# Designing a minibinder against a Rhodoplanes DUF3828 protein

The surface that the binder covers on this target, a DUF3828 domain-containing protein from Rhodoplanes, is largely made of loops, with exposed backbone among hydrophobic and charged side chains. The 89-residue minibinder meets it with its second and third helices. All structures and binding effects described here are computed, not measured.

Target sequence, possibly one domain of the protein: MNASHPLAAAAFGLALLAAAPAQAQFATPEEAVKQLYALYGTGKTDLMGLPNEPKVLRRYFVPAVVQGYQKAELIDADFFVQGQDFELSDVTVAPAMVTGDKATIAVDLKNMGQPLHLDFELAKGKDGWRIADARTPKGDTLRKMLARSR

Starting binder: MDPDPPFTIEVGPEGELRVVVLEGFDEVARVLDAFGIDRRTLSELAAAYAPYNGIRLRPDGELSPKDRRLLVLFALRIYRRLRRELAAA

Predicted complex (target, then binder):
């Protein structure tokens, strides 16, 4: 029985699927947070910050947060820098406290010379870590901001 | 009460984004010019910022209010940084 056509098509399909997911989620919770803050840079010409593009947001955030950004009507301050503008320095990402598929990370930084602190919550999916929420010392959270911006 | 921003966003006939300094804001124009940031350059930066942020024109060829505000805030960020640099020199 000659089945070369169906087997060849299946093999090509599998090879294409295997090649597609080259850019996975982050291997450690610390990497996710460090790469998030790398988007802001440290120079006076770093203008871009965190994009509101769904493909990028899905790399960094759990689906609920991505959906929150997509549904938001008015976001006029960036939660991760606590302002409309940024010039970051002294970004310190603490070692993660990992429990199962959850992690917390304390971050300290300066934005335009002003100290900030955020506590990140992360979740591990099947191919890596994503940010699930972030919190200020006053109790403001990323998820609350996104919910009230709808 | 926030003052009106000195920028608006025009959408050209081919969908290109243009950052426009509103009438009466000559100081904004002078600050931009001091650093060689003309309207073409600012519009090119906005054109890069738009897809970076998932900003797309609606089917009617216009920006949503949310997206227009994001582009105006981006232009304002650039201007405010340049103003700070000029004051520090």
């Amino acid at each position: 029985m000659n089945a070369s056509h169906p087997l060849a098509a299946a093999a090509f399909g599998l090879a294409l699927l295997a090649a597609a997911p080259a850019q996975a989620q982050f291997a450690t919770p610390e990497e996710a947070v460090k790469q998030l803050y790398a988007l802001y840079g440290t120079g006076k010409t770093d203008l871009m910050g965190l994009p509101n593009e769904p493909k990028v947001l899905r790399r960094y955030f759990v689906p609920a947060v991505v959906q929150g950004y997509q549904k938001a009507e008015l976001i006029d301050a960036d939660f991760f820098v606590q302002g409309q503008d940024f010039e970051l320095s002294d970004v310190t990402v603490a070692p993660a406290m990992v429990t199962g598929d959850k992690a917390t990370i304390a971050v300290d930084l300066k934005n335009m010379g002003q100290p900030l602190h955020l506590d990140f919550e992360l979740a591990k999916g099947k191919d890596g870590w994503r940010i699930a929420d972030a919190r200020t010392p006053k109790g403001d959270t990323l998820r609350k901001m996104l919910a009230r911006s709808r | 009460m926030d003052p009106d921003p000195p920028f608006t966003i025009e959408v050209g006939p081919e969908g290109e984004l243009r950052v426009v300094v509103l009438e009466g804001f000559d100081e904004v124009a002078r600050v931009l010019d001091a650093f060689g940031i003309d309207r073409r350059t600012l519009s090119e930066l906005a054109a890069a910022y738009a897809p970076y942020n998932g900003i797309r024109l609606r089917p009617d060829g216009e920006l949503s209010p949310k997206d227009r505000r994001l582009l105006v805030l981006f232009a304002l960020r650039i201007y405010r940084r340049l103003r700070r640099e000029l004051a520090a020199a």

Each mutant is made from the running best, initially the starting binder, and compared with it. Its mutations come as a pair, so their separate effects can only be inferred. Residues belong to the binder unless marked as the target's.

## Along helix 3

Arg69→Met with Glu85→Gln gives a large predicted loss. Both positions lie on helix 3. Methionine rests against target Leu74 as arginine did, but neutral glutamine gives up the salt bridge to target Lys44 and finds no lasting replacement. That missing charge pair is a plausible cause.

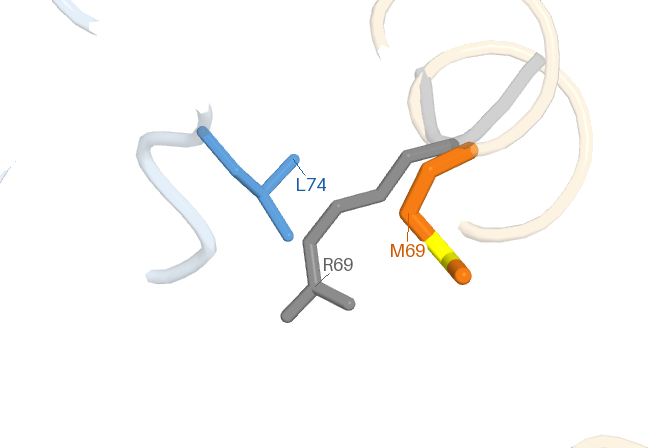
Arg69→Met beside target Leu74, with the old side chain gray, the new one orange and target residues blue, as in the other close-ups. In every panel, a dashed line is a polar contact in that particular model; the text follows the consensus of the predictions, so the two can differ.

Arg56→Pro with Leu73→Gln scores far below the running best, and no reliable binding mode emerges. Arg56, in a loop, has no persistent target contact, while Leu73 on helix 3 lies against target Asp76. Proline may distort the loop, or glutamine may fit poorly where leucine sat.

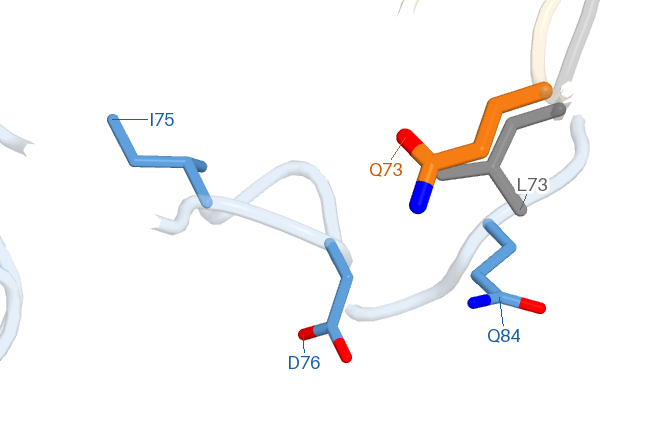
Leu73→Gln overlaid on the earlier pose, near target Ile75, Asp76 and Gln84.

The predicted effect of Ile78→Val and Arg84→Val is strongly negative, leaving the binder's placement uncertain. Ile78 only grazes target Leu47, but Arg84 forms a salt bridge with target Asp85 that valine cannot make. Two new β-branched valines may also weaken helix 3.

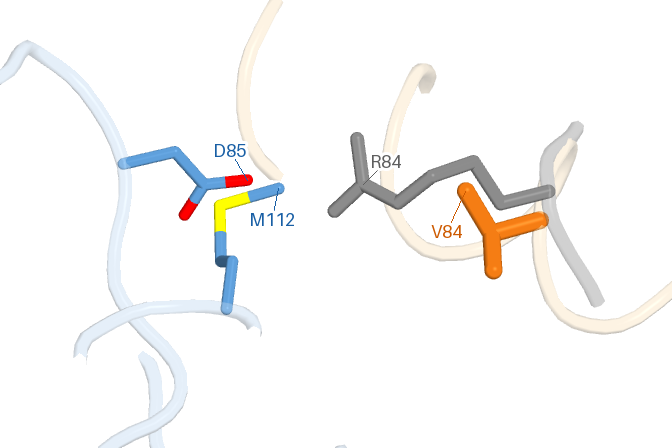
Arg84→Val overlaid on the earlier pose, near target Asp85 and Met112.

## Positions 52, 53 and 66 and their partners

Glu10→Arg with Asn53→Ser is predicted to be highly damaging, with no dependable complex. Glu10, on the first strand, holds no contact with the target. Asn53 on helix 2 sits against target Asn52 and hydrogen-bonds to its backbone, which the shorter serine may fail to reach.

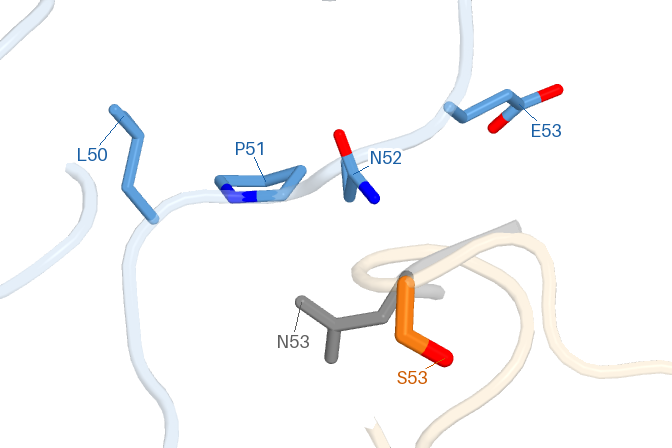
Asn53→Ser beside target Leu50, Pro51, Asn52 and Glu53.

Combining Lys66→Glu and Leu73→Met brings a large predicted loss and an unresolved docking. Lys66 on helix 3 hydrogen-bonds to the backbone of target Ala72 and lies along target Ala72 and Glu73. Glutamate cannot donate that bond and could repel the target's glutamate. Methionine's effect beside target Asp76 is unknown.

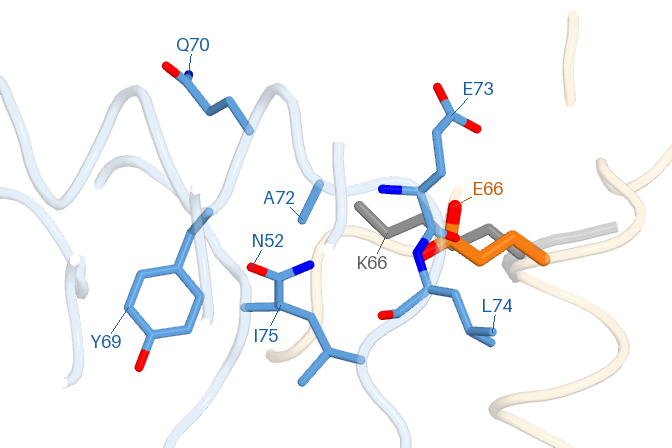
Lys66→Glu overlaid on the earlier pose, near target Gln70, Ala72 and Glu73.

With Asn53→His and Arg80→Asp, the mutant scores far below the running best and has no clear position on the target. A histidine ring may not reproduce asparagine's backbone hydrogen bond. Arg80 merely brushes target Gln84, but aspartate here brings negative charge near target Asp85.

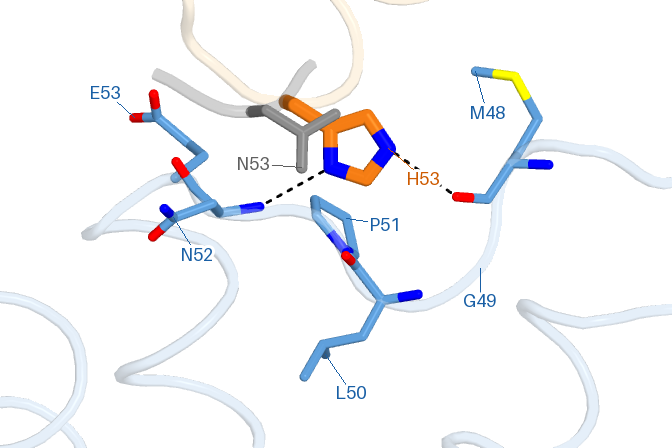
Asn53→His beside target Leu50, Pro51 and Asn52.

Tyr52→Arg with Glu85→Met has a strongly negative predicted effect. On helix 2, tyrosine covers target Met48, Gly49 and Pro51. Arginine keeps the hydrogen bond to the target's Gly49 backbone but packs only against the other two, and methionine drops the bridge to target Lys44. The binder also shifts: Phe74 moves from target Leu47 to Met48, and Arg77 loses its salt bridge to target Asp85. Losses at either end may contribute.

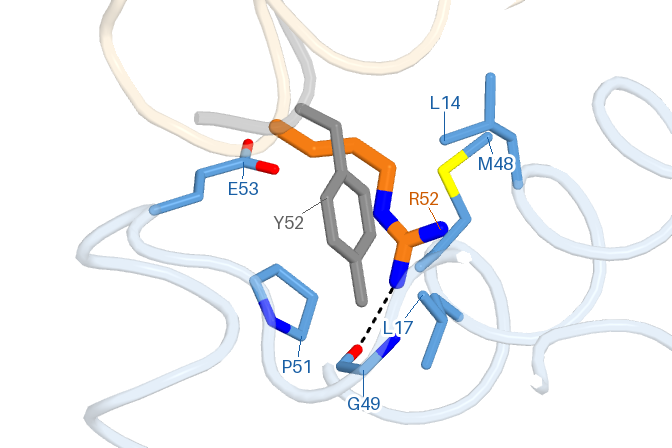
Tyr52→Arg near target Met48, Gly49 and Pro51, with the old binder overlaid on the new pose.

A large predicted loss follows Asn53→Gln and Lys66→Asp, and the binder cannot be placed with confidence. Glutamine retains the amide, but its extra carbon may put it out of register with the backbone of target Asn52. Aspartate cannot donate lysine's hydrogen bond to target Ala72.

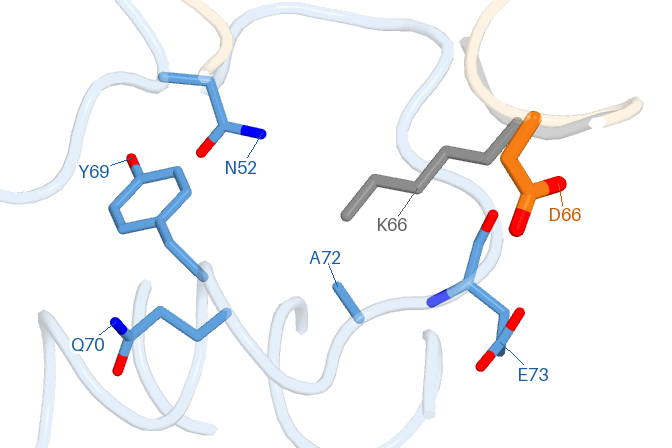
Lys66→Asp overlaid on the earlier pose, near target Gln70, Ala72 and Glu73.

Lys66→Arg with Glu85→Asp is predicted to be very damaging and yields no trustworthy complex. Both charges are preserved, so geometry may matter too. Arginine's broad tip may not suit the backbone around target Ala72, and aspartate may fall short of target Lys44.

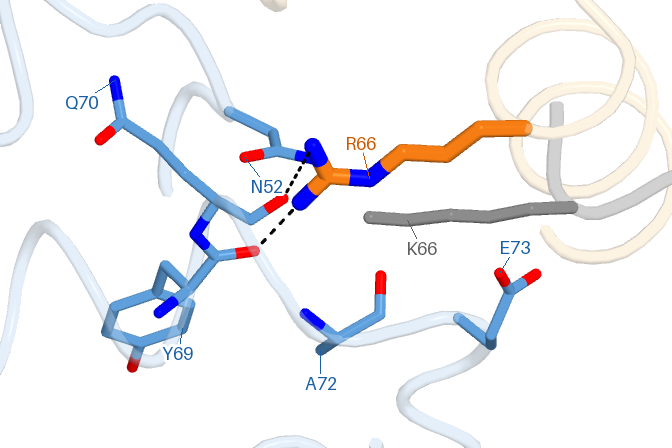
Lys66→Arg beside target Tyr69, Gln70, Ala72 and Glu73.

Asn53→Thr plus Lys66→Phe scores far below the running best, without a settled orientation. Threonine is branched and has less reach toward target Asn52, while phenylalanine offers target Ala72 no hydrogen bond. Both backbone contacts are probably compromised.

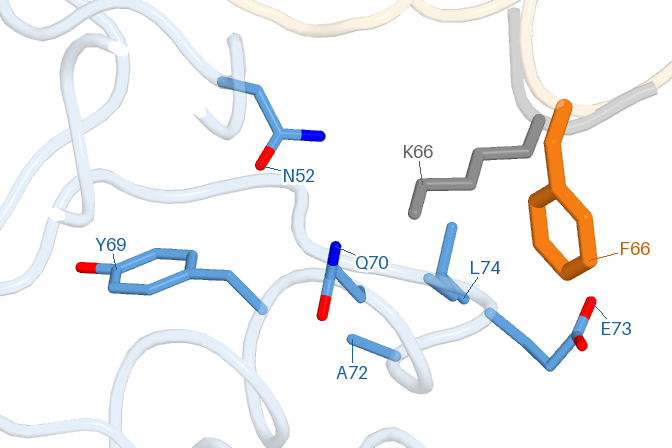
Lys66→Phe overlaid on the earlier pose, near target Ala72, Glu73 and Leu74.

For Asn53→Arg with Leu73→Ile, the predicted effect is sharply negative and the docking is uncertain. Arginine may be too long for asparagine's spot against target Asn52. Isoleucine stays hydrophobic but changes the shape presented to target Asp76.

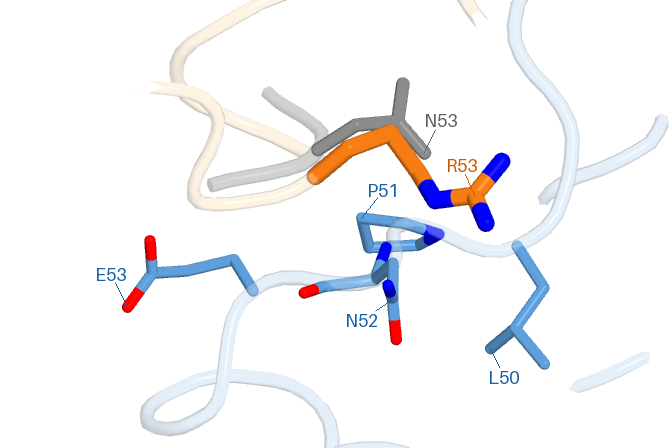
Asn53→Arg overlaid on the earlier pose, near target Pro51, Asn52 and Glu53.

## Around the rim

Phe25→Asp with Pro51→Glu produces a large predicted loss and no credible binding mode. Phe25 on helix 1 has no stable target contact, and Pro51 on helix 2 only skims target Glu53, so the contacts explain little. Aspartate might disrupt the binder's own packing, or the new glutamate might repel the target's.

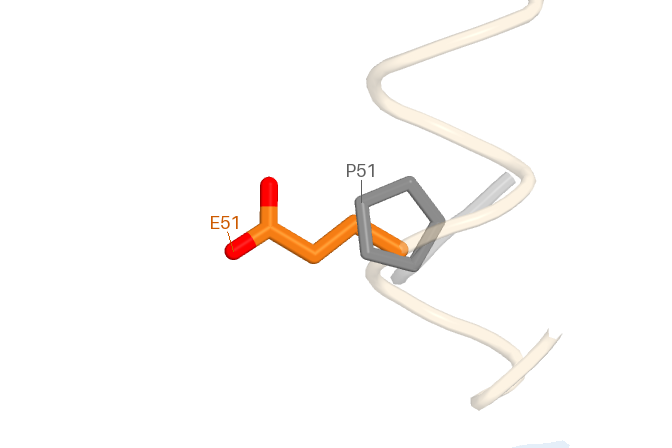
Pro51→Glu overlaid on the earlier pose, with no target residue close enough to draw.

Asp33→Arg with Pro65→Arg is predicted to be advantageous, and this mutant becomes the running best. Neither position, on helices 1 and 3 respectively, holds a target contact before or after. Elsewhere, Arg80 takes over Arg77's salt bridge to target Asp85, and Arg77 gains packing against target Leu47. Arg81 comes to rest on target Lys44 while losing contacts with target Asp46 and Asp85. Added positive charge may suit this acidic surface, but the contacts give no direct explanation.

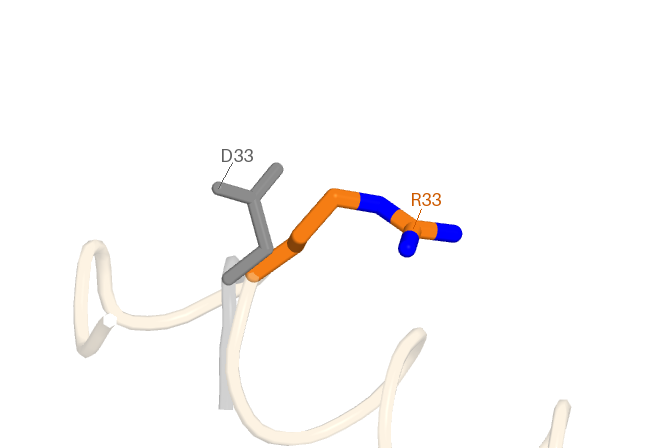
Asp33→Arg, with the old binder overlaid on the new pose and no target residue close enough to draw.

## The loops facing helices 2 and 3

Phe35→Leu with Arg69→Asn scores below the new running best. Position 35, on helix 1, stays out of steady contact. Arg69 now has a salt bridge to target Asp76, and asparagine keeps only the packing on target Leu74. The binder shifts, and Arg81 replaces Arg80 as the partner of target Asp85. Losing the polar link to target Asp76 may account for the decline.

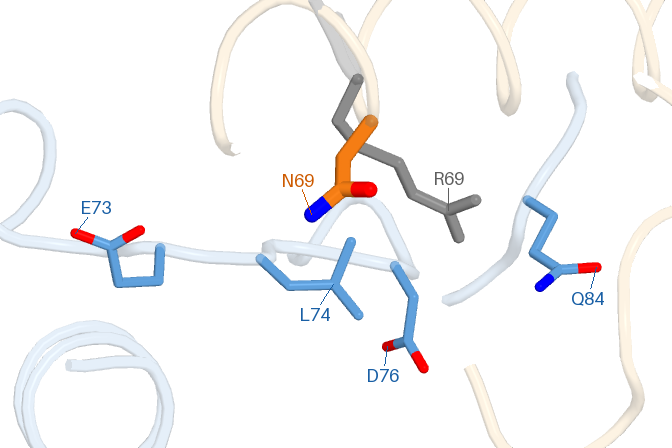
Arg69→Asn beside target Glu73, Leu74 and Asp76.

Tyr52→Trp with Arg84→Trp is predicted to be severely damaging, with no reliable placement. At position 52, tryptophan is bulkier and lacks the hydroxyl that probably bonds to the backbone of target Gly49. Arg84 lies against target Met112 in the running best, and a large ring may not fit there.

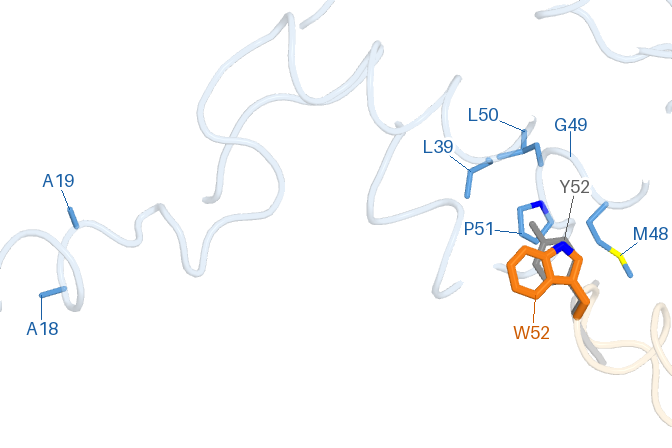
Tyr52→Trp beside target Met48, Gly49 and Pro51.

Arg69→His with Leu73→Lys gives a predicted gain, and both mutations are carried forward. Histidine stays against target Leu74 and trades the salt bridge for hydrogen bonds to target Asp76 and the backbone of target Ile75. Lysine replaces leucine's packing, by now on target Gln84, with packing on target Asp76 and another bond to the target's Ile75 backbone. Elsewhere, Tyr49 gains a hydrogen bond to the backbone of target Met48 and Arg84 bridges to target Asp85, while Arg80 and Arg81 each lose a hydrogen bond. Better pairing with the loop's exposed backbone is a likely reason for the gain.

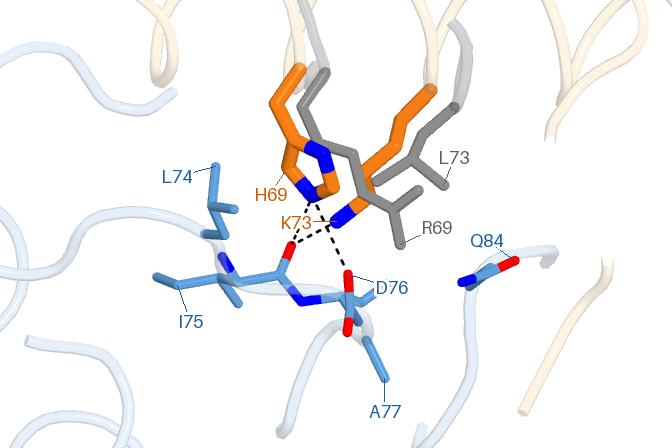
Arg69→His and Leu73→Lys beside target Leu74, Ile75 and Asp76.

The predicted effect of Phe35→Ser and Arg81→Ser is strongly negative, and the complex becomes ill-defined. Arg81 on helix 3 lies along target Lys44 and forms a salt bridge with target Glu87, which serine cannot do. Phe35 hardly reaches target His5, though removing its ring could loosen the binder's fold.

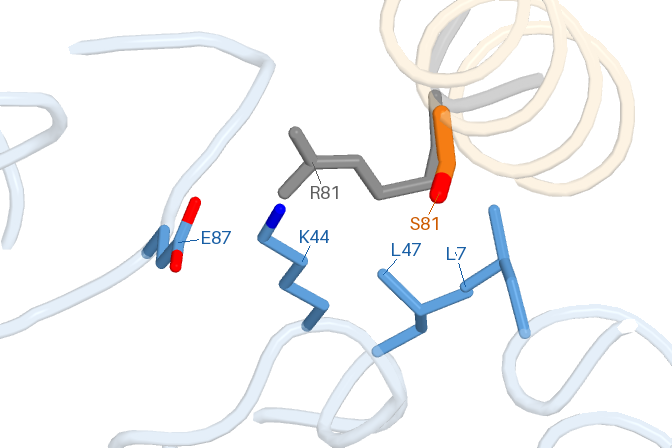
Arg81→Ser overlaid on the earlier pose, near target Lys44, Leu47 and Glu87.

## What the target wants from a binder

The best design overall carries Asp33→Arg, Pro65→Arg, Arg69→His and Leu73→Lys. It scores far above the start, and its predicted interface is confident.

Final binder: MDPDPPFTIEVGPEGELRVVVLEGFDEVARVLRAFGIDRRTLSELAAAYAPYNGIRLRPDGELSRKDRHLLVKFALRIYRRLRRELAAA

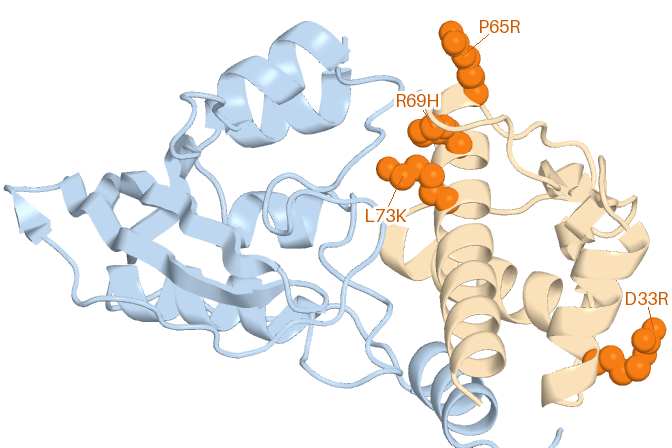
The final complex, with the target pale blue, the binder pale orange and the side chains that differ from the start as orange spheres.

The predictions favor side chains that hydrogen-bond to the target's exposed backbone. On helix 2, Tyr49 and Tyr52 pack and bond along target Met48 to Pro51, and the compact amide of Asn53 meets target Asn52. On helix 3, Lys66 bonds to target Tyr69, Gln70 and Ala72, while His69 and Lys73 together engage target Ile75 and Asp76. Arg65 rests on target Leu74.

Further along, the models favor aromatic Phe74 against target Leu47 and Met48, and long Arg77 reaching the backbone of target Leu47 and Gln84. Charges should be complementary: Arg80 and Arg84 for target Asp85, Arg81 for target Glu87, and Glu85 for target Lys44.

The predictions disfavor replacing Tyr52, Asn53, Lys66 or Glu85, even conservatively, and removing arginines late in helix 3 or phenylalanines from helix 1. Each warning rests on paired mutations, so no single substitution is shown to be responsible.